The nanobody in this design run covered a two-part surface on the energy transducer TonB from Erythrobacter sp. EC-HK427. On one side lay short helices and a connecting loop, rich in hydrophobic side chains. On the other, an exposed strand ran out to an acidic end. All structures and binding effects here were predicted from computer models rather than measured.

Target sequence: MASPLDTQSLATRIIGSYPSQAMRAGQEGTVGVQVTISTTGSVTRCVVTSSSGYPILDAAACDVMERHAVFAPARNRAGDPVEGLFSTSVTYALD

Starting nanobody: QVQLQESGGGLVQPGGSLTLSCAASGYIFGISAIGWFRQAPGKENEGVAAINWFDGSTTYADSVKGRFTISRDNAKDTVYLRMNSLKPEDTAIYYCASARVWLGDPSARKYWGQGTQVTVSS

Here is the predicted structure of the unmutated complex.
């Protein structure tokens, strides 16, 4: 199973991903995403599995994962890196 | 938990100016952006301006473009809304709110401050 290599760095990058248009419009919500992780640990695809209800937030969540997330690749029983999946959510909140 | 404190409201004549302050304290590393919102009597809450905490990009409601400026003082963890050329239509309670983003499910609840009253009248 692929796993994040640097969860603190990813968390920091995600903090900066709130689109200012969405904030000004009062939009908030949680985006469920699933990413495909290459054998080298990079994100090659991101799909929204649960929409926040706002396309701007949905797009922002996948954009930040594609641009900034780094993973340890999944490995088979022999220890070889293989393509893997990782599911998480990104929450945007106003408070 | 981040805490936000609004200040700077008051009574001003049409055409006048005010600057509102939103001071952030507590856990400020969770802030993605700060926004100003307003609610006039009998009207729905309206987003006025927002500033991204990291890159400083700004956005404004059409009704205030050219008159209002949002800015941030990094040294004080304070966001300002400079309001020029004020009109009676700008009369409202003004609130600031933090925008936060994190990995994982929703945490507790949205928290809005008390707001600061801005009245524009002759």
């Amino acid at each position: 199973m692929a796993s994040p290599l640097d969860t603190q760095s990813l968390a920091t990058r995600i903090i900066g991903s709130y689109p200012s248009q969405a904030m000004r419009a009062g939009q908030e919500g949680t985006v469920g995403v699933q990413v495909t992780i290459s054998t080298t640990g990079s994100v090659t695809r991101c799909v929204v599995t649960s929409s926040s209800g706002y396309p701007i937030l949905d797009a922002a969540a996948c954009d930040v994962m594609e641009r900034h997330a780094v993973f340890a690749p999944a490995r088979n029983r022999a220890g070889d890196p293989v393509e893997g999946l990782f599911s998480t959510s990104v929450t945007y909140a106003l408070d | 938990q981040v805490q936000l404190q609004e200040s700077g409201g008051g009574l001003v004549q049409p055409g006048g100016s005010l600057t509102l302050s939103c001071a952030a304290s507590g856990y400020i590393f969770g802030i993605s952006a700060i926004g100003w919102f307003r609610q006039a009597p009998g009207k729905e809450n309206e987003g006025v301006a927002a500033i991204n905490w990291f890159d400083g990009s700004t956005t404004y409601a059409d009704s205030v473009k050219g008159r209002f400026t949002i800015s941030r003082d990094n040294a004080k963890d304070t966001v300002y809304l400079r309001m020029n050329s004020l009109k009676p239509e700008d009369t409202a309670i003004y609130y600031c709110a933090s925008a936060r983003v994190w990995l994982g499910d929703p945490s507790a609840r949205k928290y809005w401050g008390q707001g600061t009253q801005v009245t524009v009248s002759s």

Residues are numbered sequentially along each chain, with no antibody numbering scheme. The binder's CDR3 loop lay along the target's strand from Ser89 to Asp95, while CDR1 and CDR2 met the stretch from Ile15 to Arg24. Each candidate was built on the best design so far and compared with it.

The first candidate was S32D+L103R. The binder's Ser32, in CDR1, rested on target Ile15 and hydrogen-bonded to its backbone, while Leu103, in CDR3, lay against target Leu10 and Ile14. Scoring the pair suggested much poorer binding. The model could not place the variant reliably. Both replacements brought charge to hydrophobic surface, where shedding water is costly, so either could have been responsible.

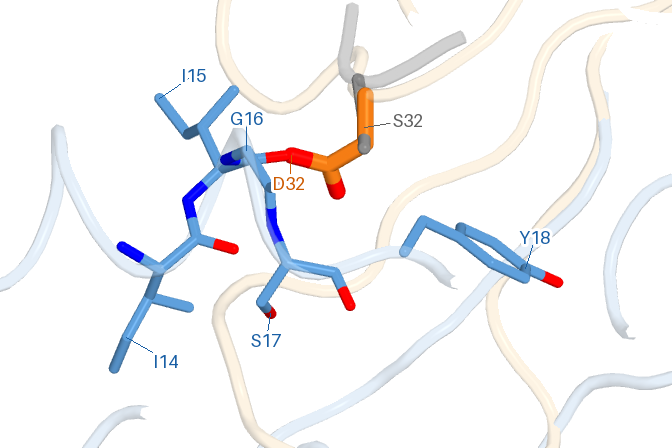
S32D overlaid on the earlier pose near target Ile14 to Tyr18, with the old side chain gray, the new one orange and the target's residues blue. In every panel, a dashed line is a polar contact in that particular model; the description keeps to bonds found in a majority of the models.

S32I+V101H paired the same serine with CDR3's Val101, which nestled among target Ile14, Ile15, Tyr18 and Tyr92. According to the prediction, this variant bound far worse than the starting design, and its position on the target was uncertain. Isoleucine has no hydroxyl for the serine's hydrogen bond, and histidine may have been too large and polar for the valine's pocket.

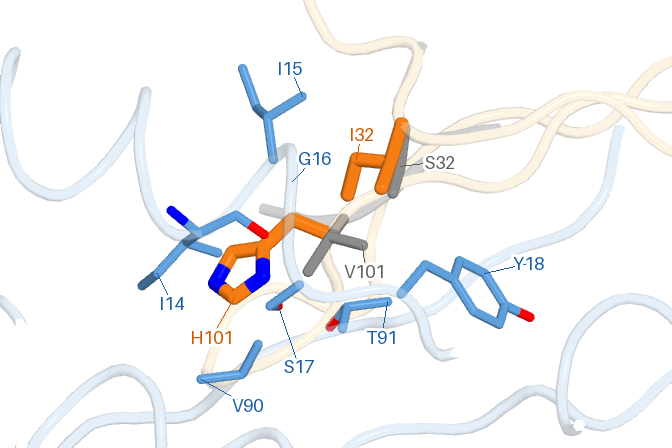
V101H and S32I overlaid on the earlier pose, with target Ile14 to Tyr18, Val90 and Thr91.

Next came W102R+K110N, both in CDR3. Trp102 made a backbone hydrogen bond with target Thr91 and covered Thr91 and Ala93. Lys110 formed a salt bridge with target Glu28 and leaned on Leu94 and Asp95. The predictions indicated a less potent binder, with no dependable pose. Asparagine cannot keep a salt bridge, which offered one explanation, though the arginine may also have mattered.

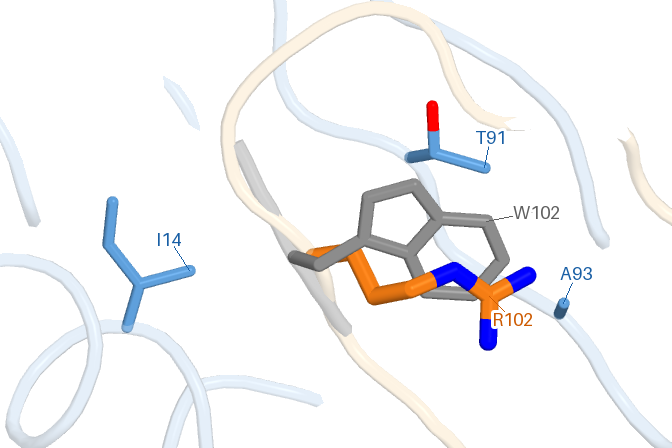
W102R beside target Ile14, Thr91 and Ala93.

S32R changed only the serine that touched target Ile15. Following this replacement, predicted binding was sharply reduced, and no trustworthy arrangement emerged. This time position 32 alone accounted for the loss. All three residues tried there were larger than serine and lacked its hydroxyl, suggesting a tight spot suited to a small hydrogen-bonding side chain.

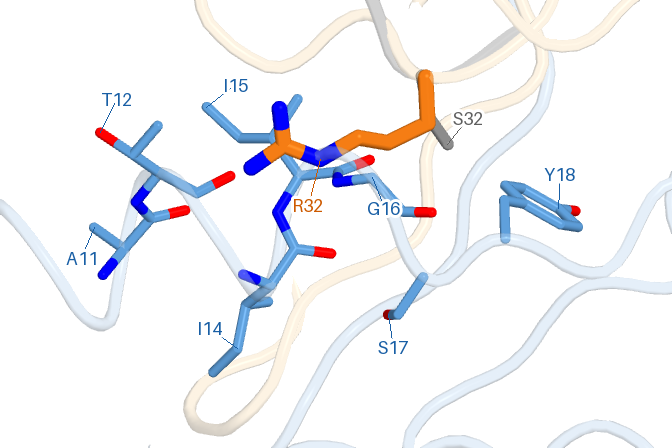
S32R overlaid on the earlier pose, near target Ala11, Thr12 and Ile14 to Tyr18.

In T59R+G104P, CDR2 gave up a threonine that touched target Ser20 and hydrogen-bonded to Arg24. CDR3 gave up a glycine whose backbone bonded to target Ser89 and Thr91. The computed verdict was a badly impaired binder, without a convincing pose. The new arginine might have repelled Arg24, while proline lacks the backbone NH used in strand pairing.

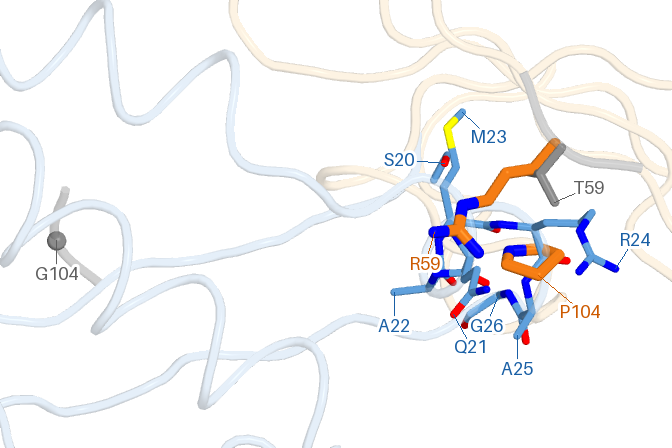
G104P and T59R overlaid on the earlier pose, with target Ser20 to Gly26.

A99P replaced the CDR3 alanine tucked against target Tyr18 and Met23. Modelled binding dropped steeply, and the binder's placement was unclear. Because both neighbours of Ala99 made backbone hydrogen bonds to the target, proline's rigid ring may have distorted the pairing or crowded the site.

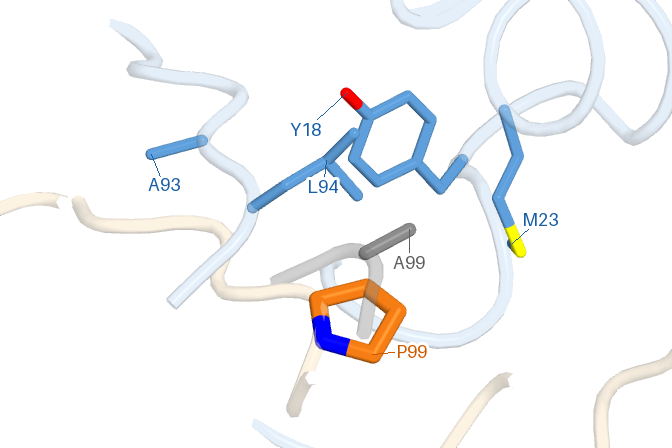
A99P among target Tyr18, Met23, Ala93 and Leu94.

S98G removed a CDR3 side chain at a position that bonded to target Asp95 through both its hydroxyl and its backbone. Scoring suggested essentially unchanged binding, and the starting design stayed in place. Glycine kept the backbone-to-backbone bond but lost the others, and the binder's Phe54 lost contact with target Gly16. The hydroxyl apparently contributed little.

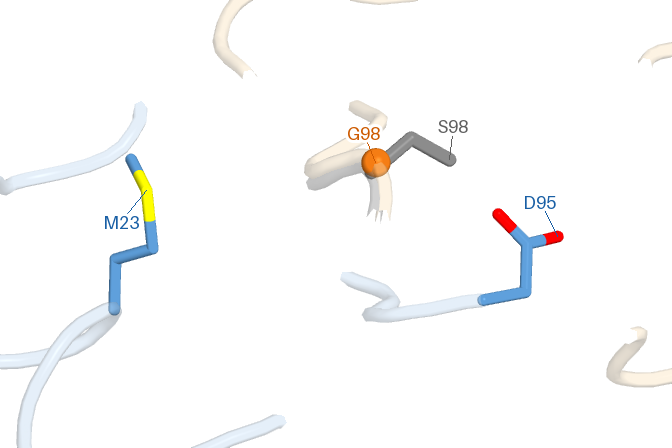
S98G near target Met23 and Asp95.

G104T+Y111W altered the glycine bonded to target Ser89 and Thr91, along with a CDR3 tyrosine that only grazed Asp95. The variant was predicted to bind worse than the best design so far, and its contacts could not be established. A branched threonine may not suit the backbone shape that glycine adopted, although the tryptophan could have shared the blame.

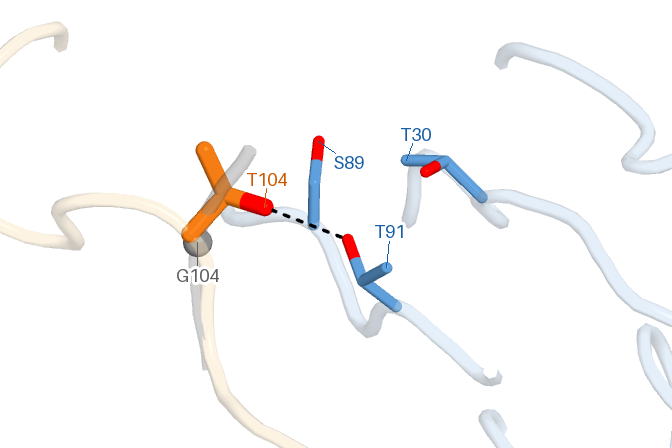
G104T beside target Thr30, Ser89 and Thr91.

G30Y+V101L involved a CDR1 glycine that brushed target Ile15, and the valine seated among Ile14, Ile15, Tyr18 and Tyr92. The modelling pointed to a far less potent binder with no settled pose. Leucine is as hydrophobic as valine but longer, so the pocket may have been selective for shape. The bulky tyrosine was an equally possible cause.

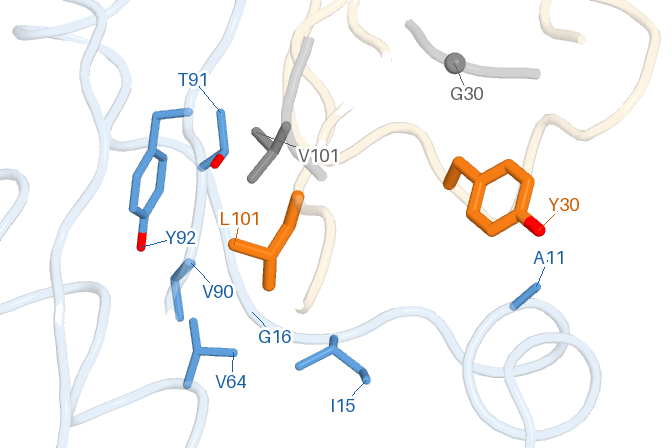
V101L and G30Y, with target Ala11, Ile15, Gly16, Val64 and Val90 to Tyr92.

W102G+K110L returned to the tryptophan over target Thr91 and Ala93 and the lysine paired with Glu28. Following these replacements, computed binding was reduced, and the complex could not be modelled with confidence. The salt bridge was again impossible, but glycine may also have loosened the loop where it met the strand.

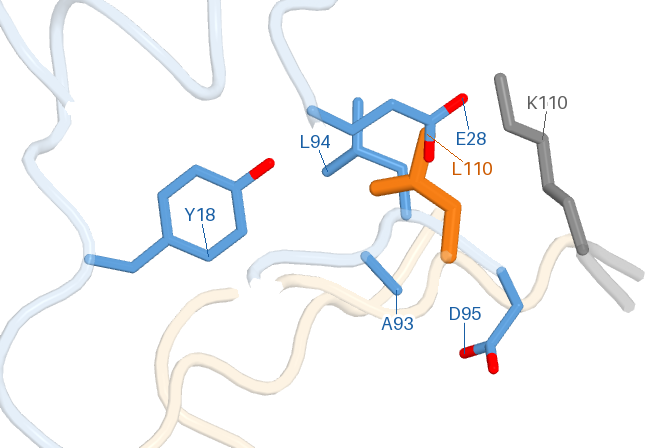
K110L overlaid on the earlier pose, near target Tyr18, Glu28 and Ala93 to Asp95.

A99I put a branched side chain where alanine met target Tyr18 and Met23. The predicted verdict was a severely impaired binder, with no reliable placement. Isoleucine keeps the backbone NH that proline lacks, so the simplest explanation for both results was too little room for more than a methyl group.

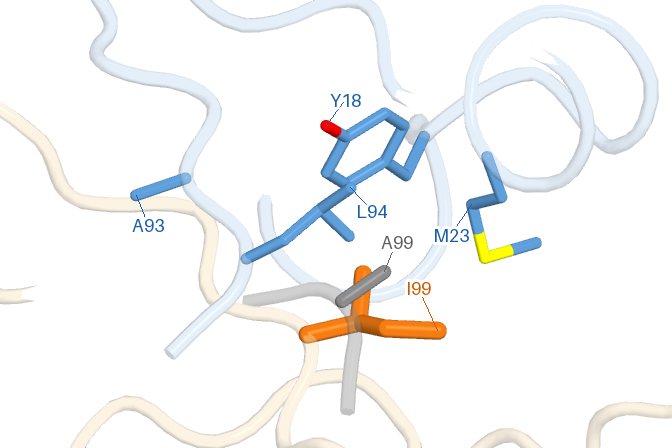
A99I among target Tyr18, Met23, Ala93 and Leu94.

N52G+T59N changed two CDR2 residues, an asparagine in faint contact with target Gly16 and the threonine against Ser20 and Arg24. Predicted binding rose substantially, making this the best design so far. Asn59 kept the hydrogen bond to Arg24 and the contact with Ser20, and also reached Gln21, while Gly52 just skimmed Ser20. Elsewhere, the binder's Ala50 met target Arg24 and its Ser57 bonded to Ser20, though Ser32 no longer pressed on Ile15. Removing one side chain may have let CDR2 settle against this polar helix, but neither replacement was tested alone.

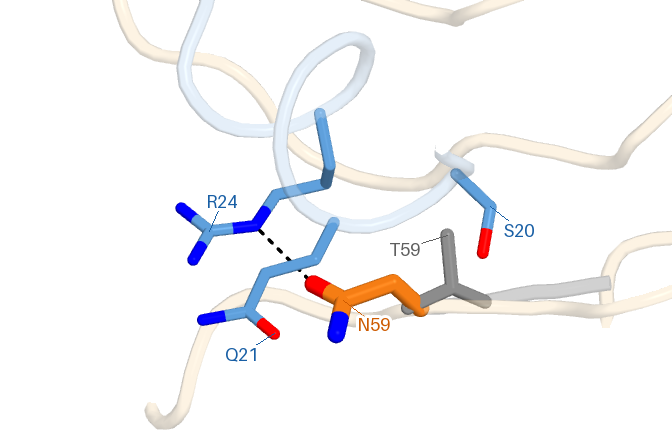
T59N with target Ser20, Gln21 and Arg24.

On that new background came G30D+R100K. Gly30 lay at the margin of target Ile15, while CDR3's Arg100 made a backbone bond with Ala93 and a salt bridge with Asp95. Scoring suggested about the same binding, so the pair was not kept. Lysine preserved both interactions and Asp30 stayed peripheral, implying that either positive side chain could serve at position 100.

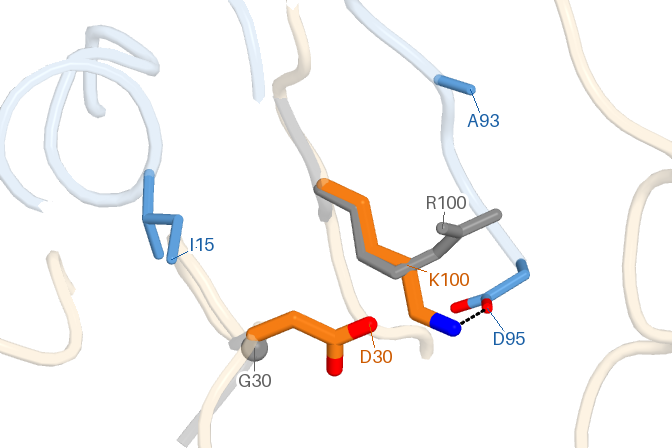
R100K and G30D with target Ile15, Ala93 and Asp95.

W102Q changed only the tryptophan lying across target Thr91 and Ala93. According to the prediction, it bound better than the best design so far, and it was carried forward. Glutamine kept the backbone bond and contact with Thr91, and the binder's Arg100 took over the contact with Ala93. A slimmer, polar residue perhaps fitted this face of the strand more easily. Since the ring was dispensable, the earlier paired losses more likely reflected the removal of Lys110, or drawbacks specific to arginine and glycine at 102.

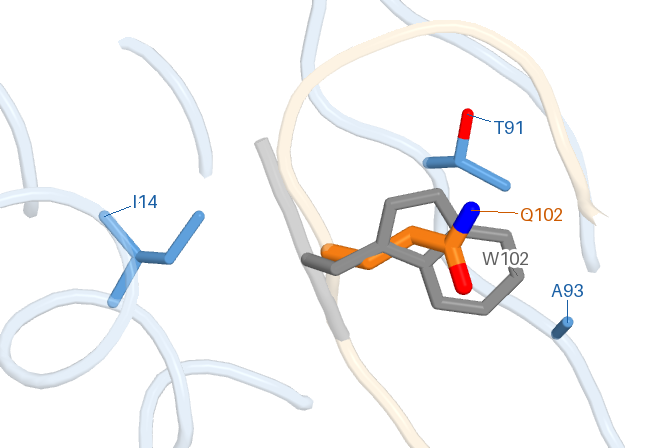
W102Q beside target Ile14, Thr91 and Ala93.

A97L+D105E changed two CDR3 residues with only glancing contacts, Ala97 near target Met23 and Asp95, and Asp105 near Thr30, Ser89 and Thr91. The models indicated a more potent binder, and both replacements were kept. Leu97 now rested against Asp95, while Glu105 remained at the fringe. Filling space by the strand's end was a plausible reason, though the two effects were not separated.

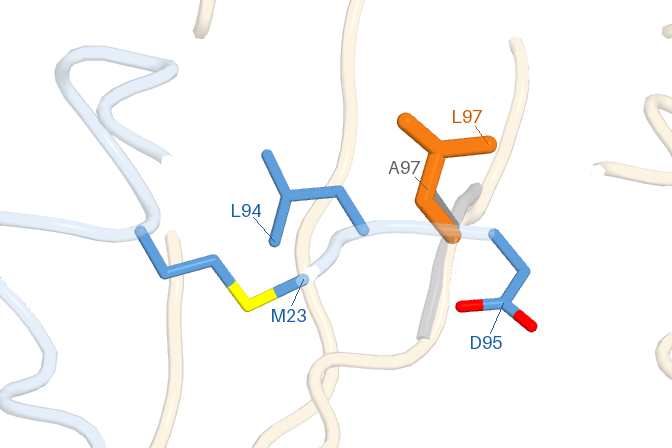
A97L near target Met23, Leu94 and Asp95.

L97K then exchanged that leucine on target Asp95 for a positive side chain. Following the replacement, predicted binding was reduced, so leucine stayed. The lysine bonded to Asp95's backbone without forming a salt bridge. The binder's Ala33 regained a contact with target Met23, but Ala50, Val101 and Gln102 lost theirs with target Ser20, Ile15 and Thr91, respectively. The new bond apparently did not repay the looser fit.

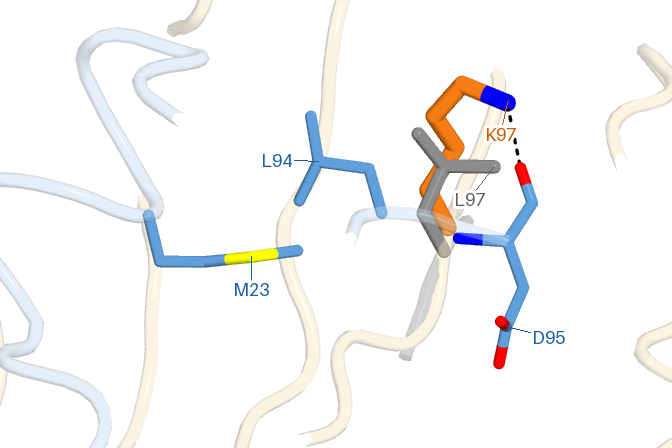
L97K near target Met23, Leu94 and Asp95.

The best design overall carried N52G+T59N+A97L+W102Q+D105E. It had a confidently modelled interface and was predicted to bind far better than the start.

Final nanobody: QVQLQESGGGLVQPGGSLTLSCAASGYIFGISAIGWFRQAPGKENEGVAAIGWFDGSTNYADSVKGRFTISRDNAKDTVYLRMNSLKPEDTAIYYCLSARVQLGEPSARKYWGQGTQVTVSS

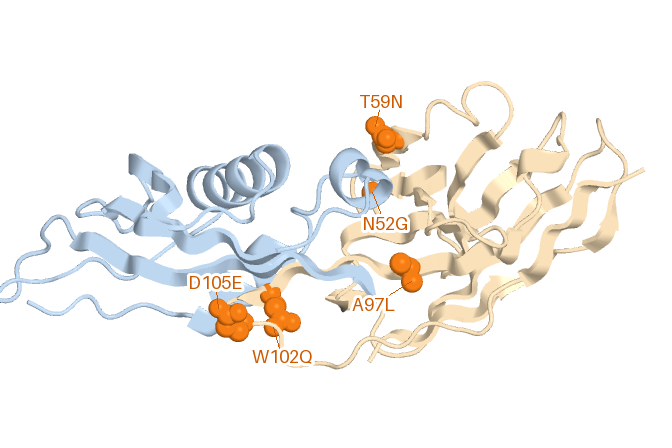
The whole final complex, with the target pale blue, the binder pale orange and side chains that differ from the start as orange spheres.

For this target, the predictions favored a CDR3 that paired with the strand from Ser89 to Asp95 through the backbone of binder positions 98, 100, 102 and 104. The target's hydrophobic patch suited alanine at 99, valine at 101 and leucine at 103, with serine at 32 bonding to the nearby backbone. Target Asp95 and Glu28 were matched by arginine or lysine at 100 and lysine at 110. The models preferred glutamine to tryptophan at 102, leucine to lysine at 97, and glycine at 52 together with asparagine at 59 facing the target's Ser20 to Arg24 helix.

The clearest things to avoid were larger residues at 32 and 99. On the weaker evidence of paired replacements, the predictions also argued against disturbing Val101 or Gly104, putting charge at 103, or giving up the salt bridge at 110.